# Mutating a minibinder against a cupin domain protein

The target is a cupin type-2 domain-containing protein from Pseudonocardia halophobica.

Target sequence: MTRRDELDIEKTTPLWTLTEFPPKVDRPTDVAALDIGLPPGNANWIFSRFAPHTDAPLHRTDAISFSAILSGTVVSVLEAEEVTLEPGDFFVLEGTMHGWKTGDEPCTMATIAFGLEP

Starting binder sequence: SIRVRIYPARIGADVRRADGREVEYEDVPAVVFDVELTDPRSGERLRLRLPILRVGPDEFYGVPERLN

Co-folded model of the target and the binder:
Amino acid sequence: MTRRDELDIEKTTPLWTLTEFPPKVDRPTDVAALDIGLPPGNANWIFSRFAPHTDAPLHRTDAISFSAILSGTVVSVLEAEEVTLEPGDFFVLEGTMHGWKTGDEPCTMATIAFGLEP
Amino acid sequence: SIRVRIYPARIGADVRRADGREVEYEDVPAVVFDVELTDPRSGERLRLRLPILRVGPDEFYGVPERLN
């Protein structure tokens, strides 16, 4: 039981991570280690693909994230509103409750996220 | 501190594809995350260019680069 069952994301592909500052290595070499979480001071650069008909419930992480939509459309579900996001849109989430919905088409998103103190 | 800029660009890069092949792309569409991190205690800066290349209709590769 180690899977994140509350996230209905078809695939998350790690691209780069920061686990210390300053980094000891000039380039990332092992993106598979992204399962180490996002503690304060760490950063993850990830690629997310949302399957069609995704309905991921509201959740919160102690992170600030900067995202761009690469293809498709996704709805960011917030506590008081929903926001439809399309290619060319950029958005920021700062430790807030959020969820995701897609319709008949998948959505591809890229994100850099930084861990925050709880 | 954290500064992030996100912008479209056309770039070239050497990419190691998922099947293991090395490919040089010369001028492909990309979305770039331009990141500057400053350690508030030491003042040390990390500058990163983090492009995501679109190499096909729904095929993307990230090519991270430290600038300093």

All structures and changes in binding described here are computed predictions, not laboratory measurements.

1. The first candidate changes binder Phe33 to Arg and Val35 to Ser, both in strand 3. Phe33 lies against target Trp45, Ala110, Thr111 and Ile112, while Val35 grazes target Ile112 and Phe114. The variant is predicted to bind far worse and has no reliable pose, probably because a charge suits this nonpolar site poorly. The starting design remains the parent.

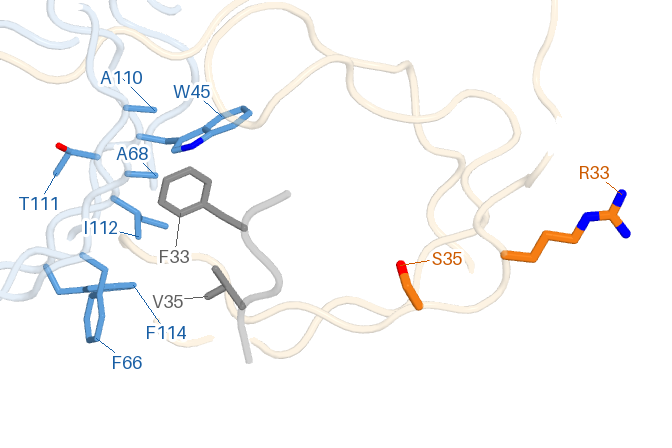
Phe33 to Arg and Val35 to Ser laid onto the parent's pose, with old side chains gray, new ones orange and target residues, including Trp45 and Ile112, blue. These views use one predicted model apiece and draw its polar contacts as dashes; the text follows the consensus of the predictions, so the two can differ.

2. Next come Ile6 to Leu, Phe33 to Glu and Arg66 to Ala. Ile6, in strand 1, contacts target Phe66 and Phe90, and loop residue Arg66 brushes target Pro23. As a result of these mutations, predicted affinity drops steeply, leaving no trustworthy pose. A carboxylate replacing the ring at 33 is the likeliest cause.

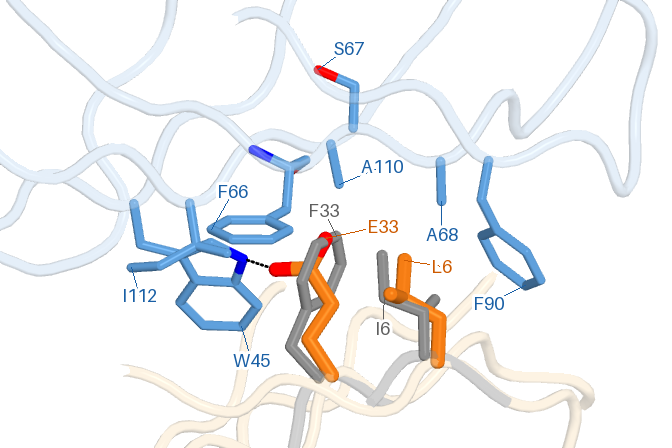
Phe33 to Glu and Ile6 to Leu, with target Trp45, Phe66 and Phe90.

3. This candidate combines Val31 to Leu, Leu37 to Ala and Phe60 to Leu. Val31 meets target Leu70, Leu37 meets target Phe114, and Phe60, in strand 5, covers target Phe47, Leu70 and Thr108. Binding is expected to fall sharply. The pose is uncertain, but shrinking two hydrophobic side chains plausibly costs too much buried surface.

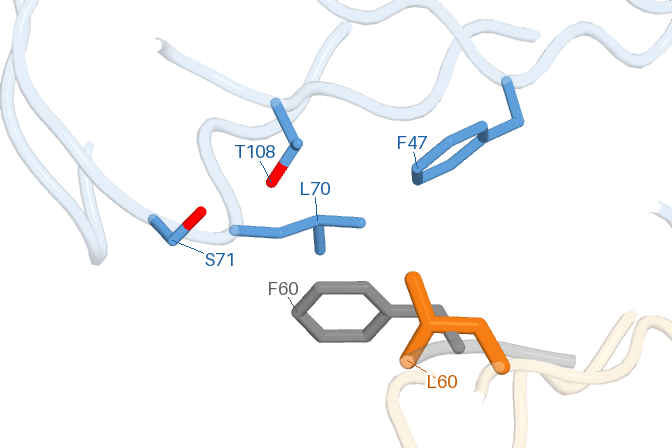
Phe60 to Leu beside target Phe47, Leu70 and Thr108.

4. Val4 to Lys comes with Pro51 to Val. Val4 sits among target Phe66, Ile112 and Phe114, whereas Pro51 hardly reaches target Trp45. The modelled variant binds far worse and cannot be placed reliably. Burying lysine among these residues would probably strip its charge of water without compensation.

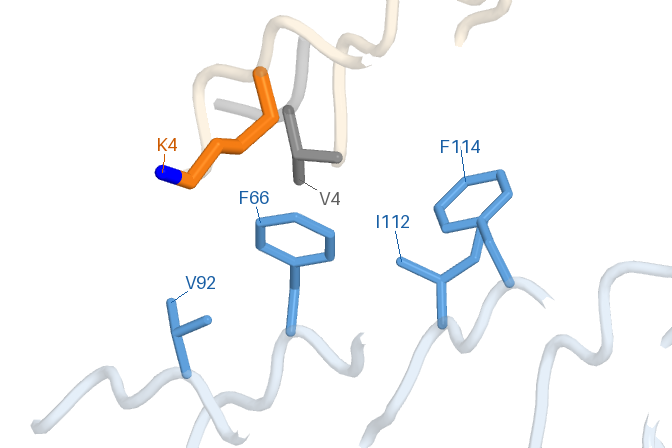
Val4 to Lys among target Phe66, Ile112 and Phe114.

5. The mutations are Glu44 to Asp and Asp58 to Lys. Glu44 leans on target Phe21, and loop residue Asp58 makes a salt bridge to target Arg49 and a hydrogen bond to target Ser71. Computed affinity decreases. The shorter Asp44 only skims its partner and Lys58 has no stable contact, so the lost polar interactions probably contribute.

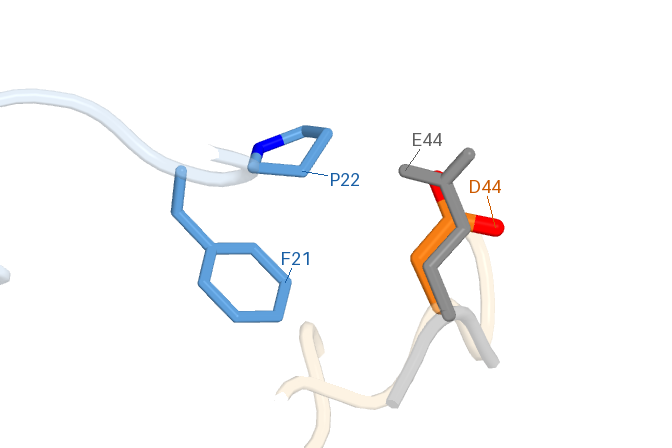
Glu44 to Asp near target Phe21 and Pro22.

6. Val4 to Ala and Phe33 to Asn alter two residues that share target Ile112 as a partner. The model expects binding to fall a long way and offers no dependable pose. Both replacements likely leave hydrophobic target surface uncovered.

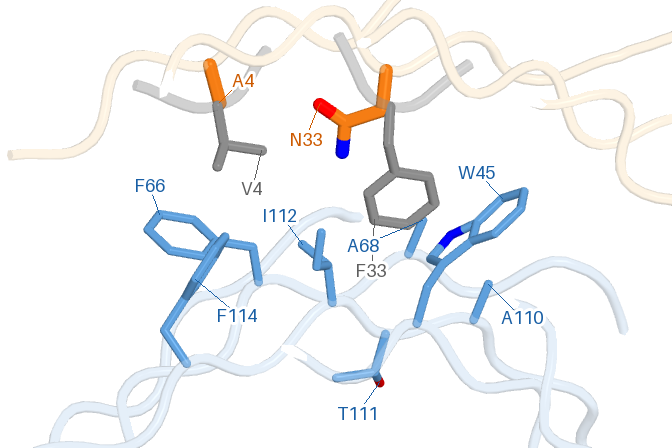
Phe33 to Asn and Val4 to Ala laid onto the parent's pose, with target Trp45, Phe66 and Ile112.

7. Glu44 to Arg, Leu46 to Gln and Arg66 to Val all face the target loop carrying Phe21 and Pro23, both of which binder Leu46 touches. This variant is predicted to bind worse. Gln46 keeps those partners and Val66 settles against target Pro23, but Arg44 loses target Phe21, which may explain part of the decline.

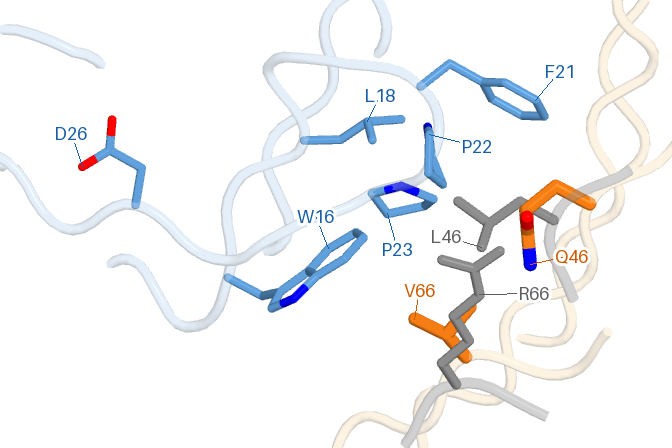
Leu46 to Gln and Arg66 to Val near target Phe21 and Pro23.

8. Val4 to Trp is paired with Leu46 to Glu, changing the contacts with the target's Phe66 patch and Phe21 loop respectively. Predicted affinity decreases greatly. Trp4 retains target Phe66 but loses Ile112 and Phe114, suggesting that the indole is too large to sit where valine does. Glu46 trades target Phe21 for Pro22.

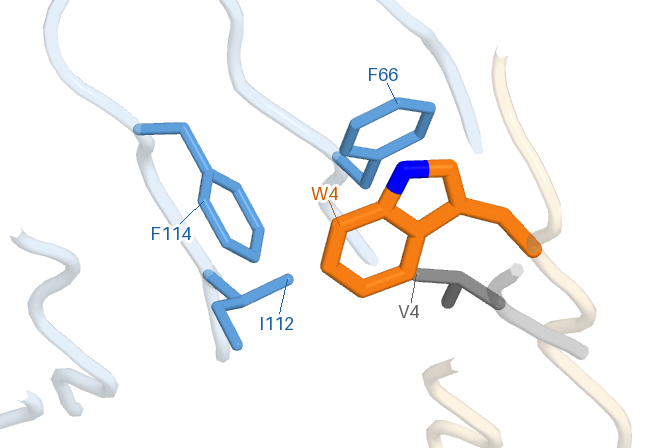
Val4 to Trp with target Phe66, Ile112 and Phe114.

9. Here Val4 to Trp joins Ile52 to Tyr and Arg66 to Tyr. Ile52, in strand 4, nestles among target Leu15, Trp45, Leu70 and Ala110. Binding is expected to fall heavily. Without a credible pose, crowding by the rings at 4 and 52 is only an inference.

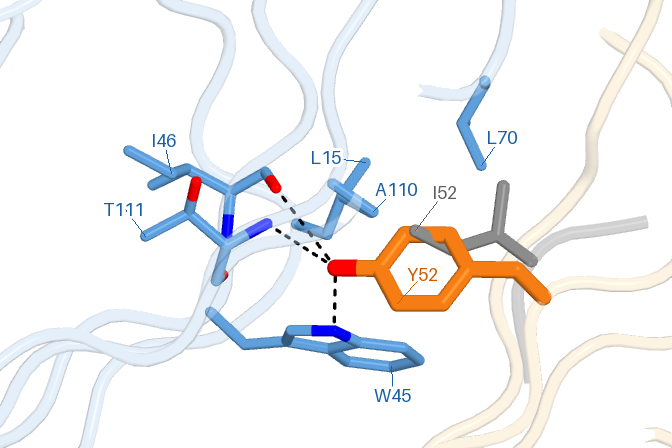
Ile52 to Tyr among target Leu15, Trp45 and Leu70.

10. This candidate carries Val31 to Leu, Pro51 to Met and Arg66 to Tyr. Of the old residues, only Val31 makes firm contact, with target Leu70. The variant binds worse in the prediction, although Leu31 adds target Phe90 and Tyr66 hydrogen-bonds to target Trp16. Losses elsewhere may outweigh these gains: binder Ile52 leaves target Leu70, and binder Pro64 leaves target Trp45.

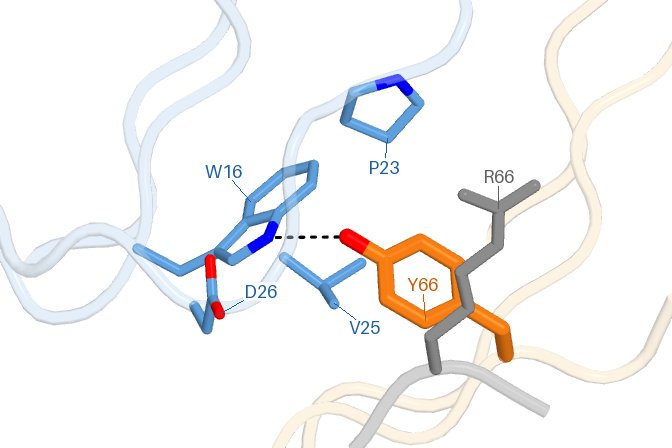
Arg66 to Tyr near target Trp16 and Pro23.

11. Ile6 to Tyr and Phe33 to Leu change the residues facing target Phe90 and Trp45 respectively. With these mutations, computed affinity plunges and the pose becomes unreliable. Leucine may be too small at 33, or tyrosine too bulky at 6.

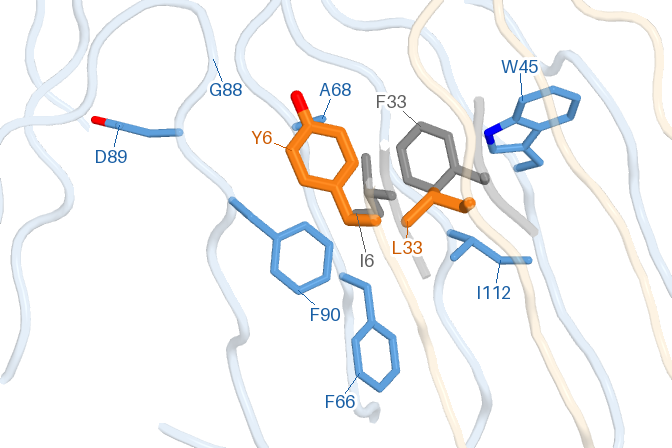
Phe33 to Leu and Ile6 to Tyr, with target Trp45, Phe66 and Phe90.

12. Phe33 to Trp, beside target Trp45 and Ile112, comes with Arg47 to Leu, which has no lasting target contact. The model expects binding to hold. Trp33 reaches target Ser67 and Ala68 and hydrogen-bonds to the backbone of target Phe66. Binder Val4, Glu44 and Ile52 lose contacts, perhaps offsetting this. The parent is still the starting design.

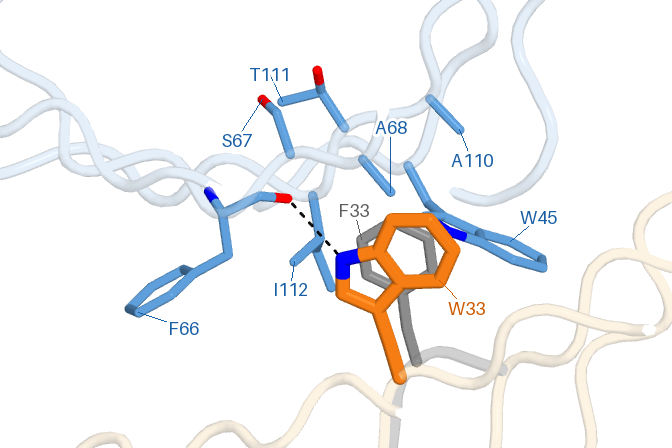
Phe33 to Trp with target Trp45, Phe66, Ser67 and Ala68.

13. Phe33 to Lys, Glu44 to Met and Arg66 to His alter contacts with the target's Trp45 site and Phe21 loop. The variant is predicted to bind far worse, with no convincing pose. As with arginine and glutamate, a charge at 33 is the main suspect.

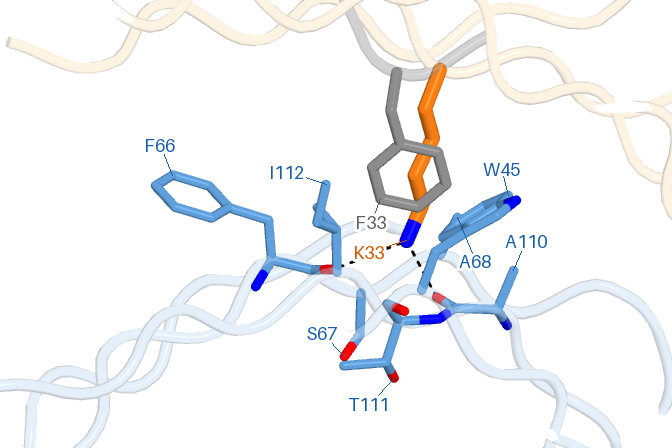
Phe33 to Lys among target Trp45, Ala110 and Ile112.

14. Glu24 to Ala accompanies Phe33 to Trp. Glu24, in strand 2, has no stable target partner. Predicted affinity increases, and this candidate becomes the parent. Trp33 again reaches target Ser67 and Ala68 and bonds to the backbone of target Phe66. An indole plausibly suits this site by offering both a broad nonpolar face and an NH donor. Ala24 makes no steady contact, however, and why this pair outperforms candidate 12 is unclear.

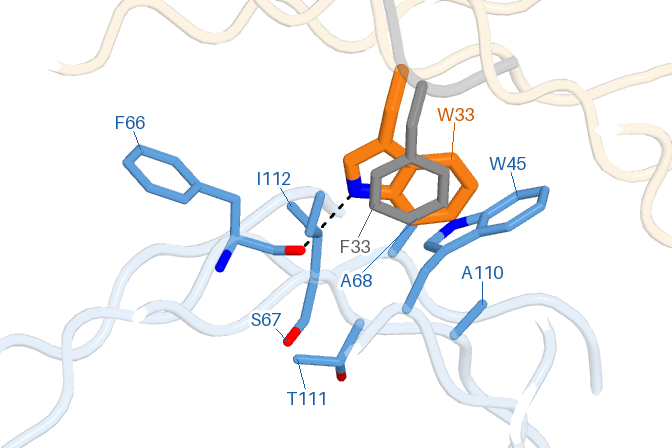
Phe33 to Trp beside target Phe66, Ala68 and Ile112.

15. On the new parent come Arg16 to Lys, Ala18 to Leu and Asp58 to Val. The old residues only brush target Thr2, Arg4 and Ser71 respectively. Binding is expected to fall sharply. Leu18 meets target Glu6 and the pose shifts, separating binder Trp33 from target Trp45. New contacts near the target's N-terminus apparently cannot repay the disturbed core.

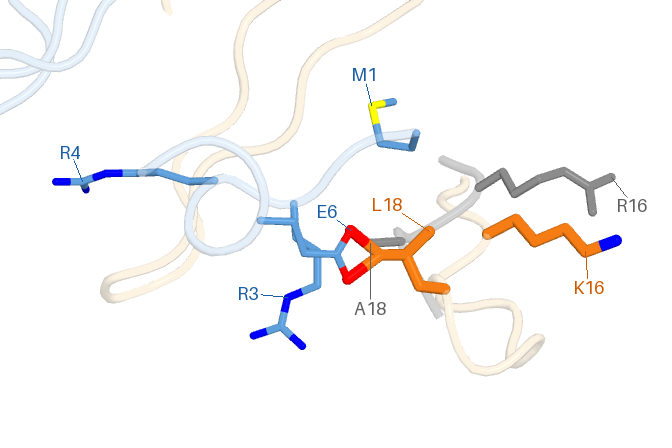
Ala18 to Leu and Arg16 to Lys near target Met1, Arg4 and Glu6.

16. Glu22 to Leu is combined with Phe60 to Trp. Glu22 has no regular target partner, and Phe60 rests on target Phe47 and Leu70. The modelled variant binds about equally, probably because Trp60 keeps the same partners and Leu22 gains none. Neither mutation is kept.

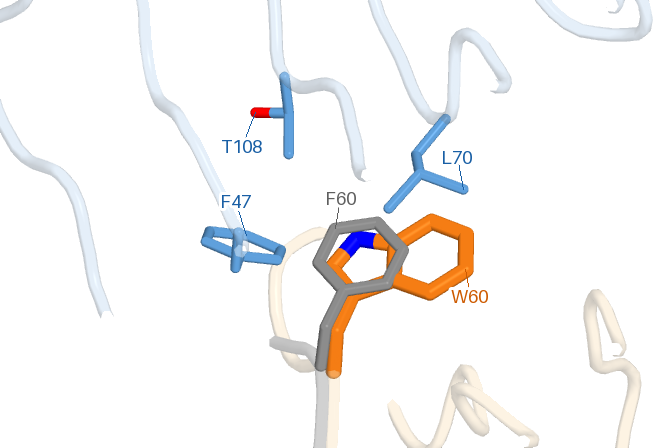
Phe60 to Trp beside target Phe47 and Leu70.

17. Phe60 to Trp now comes with Val35 to Leu and Pro64 to Ser. Val35 contacts target Phe114, and loop residue Pro64 lies against target Trp16 and Trp45. Computed affinity decreases. Leu35 switches to target Ile112 and Ser64 keeps only target Trp16. Given candidate 16, these two are likelier causes than Trp60.

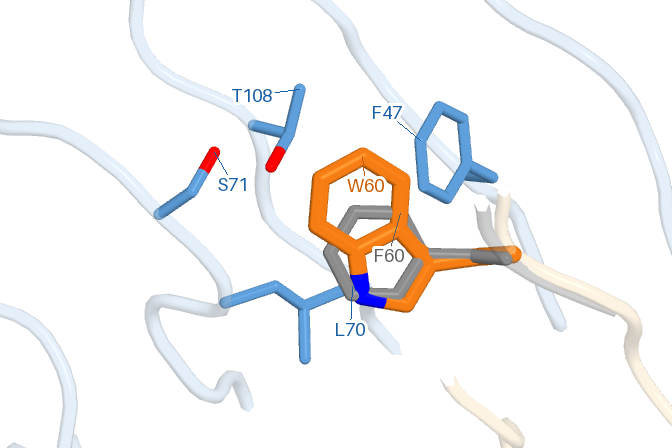
Phe60 to Trp with target Phe47, Leu70 and Ser71.

18. Leu46 to Ala and Ile52 to Leu join Phe60 to Trp. Leu46 touches target Phe21 and Pro23, and Ile52 touches target Leu15, Trp45 and Leu70. The model expects binding to rise, and all three mutations pass into the parent. Each position keeps its partners, while binder Ile6, Leu37 and Leu48 gain target Ser67, Leu18 and Pro23 respectively, and some other contacts lapse. Subtle repacking seems likely, but no single mutation can take the credit.

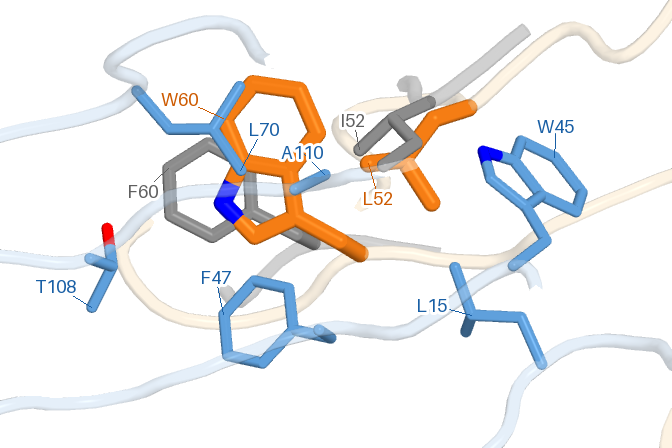
Ile52 to Leu and Phe60 to Trp, with target Leu15, Trp45, Phe47 and Leu70.

19. Leu37 to Ile comes with Arg66 to Gly. In this parent, Leu37 spans target Leu18 and Phe114, and Arg66 rests on target Pro23. The variant is predicted to bind worse and is dropped. Ile37 exchanges target Phe114 for Phe21, and Gly66 merely grazes target Val25, so lost packing at either site could be responsible.

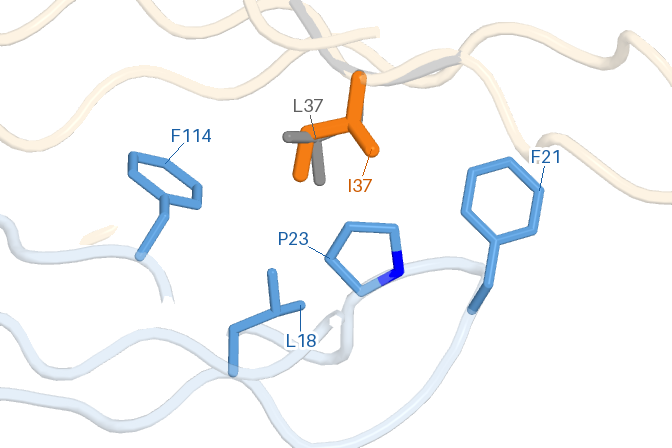
Leu37 to Ile among target Leu18, Phe21 and Phe114.

The best design is candidate 18, which carries Glu24 to Ala, Phe33 to Trp, Leu46 to Ala, Ile52 to Leu and Phe60 to Trp. It is predicted to bind better than the starting design, with a confidently modelled interface.

Final sequence: SIRVRIYPARIGADVRRADGREVAYEDVPAVVWDVELTDPRSGERARLRLPLLRVGPDEWYGVPERLN

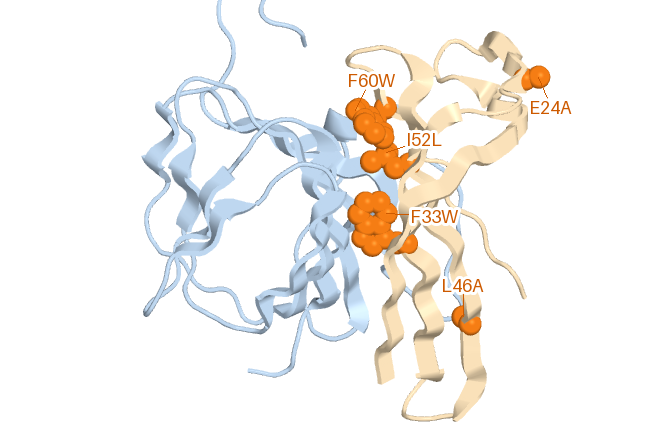
The final complex, with the target pale blue, the binder pale orange and the mutated side chains as orange spheres.

The predictions favor a hydrophobic binder sheet laid against the target's nonpolar strands. Binder position 33 prefers a large aromatic between target Trp45 and Ile112, where tryptophan can also bond to the backbone of target Phe66. Around it, the favored binder has aliphatic residues at 4, 6, 37 and 52, and an aromatic at 60 over target Phe47 and Leu70. Binder Leu48, Leu50 and Pro64 cover target Trp16, while Glu44, Ala46 and Arg66 line the target loop from Phe21 to Pro23.

The predictions disfavor charged or smaller residues at 4 and 33, bulky rings at 4 and possibly 52, and peripheral changes that gain contacts at the core's expense. Because every candidate carries several mutations, these preferences are inferences from combinations.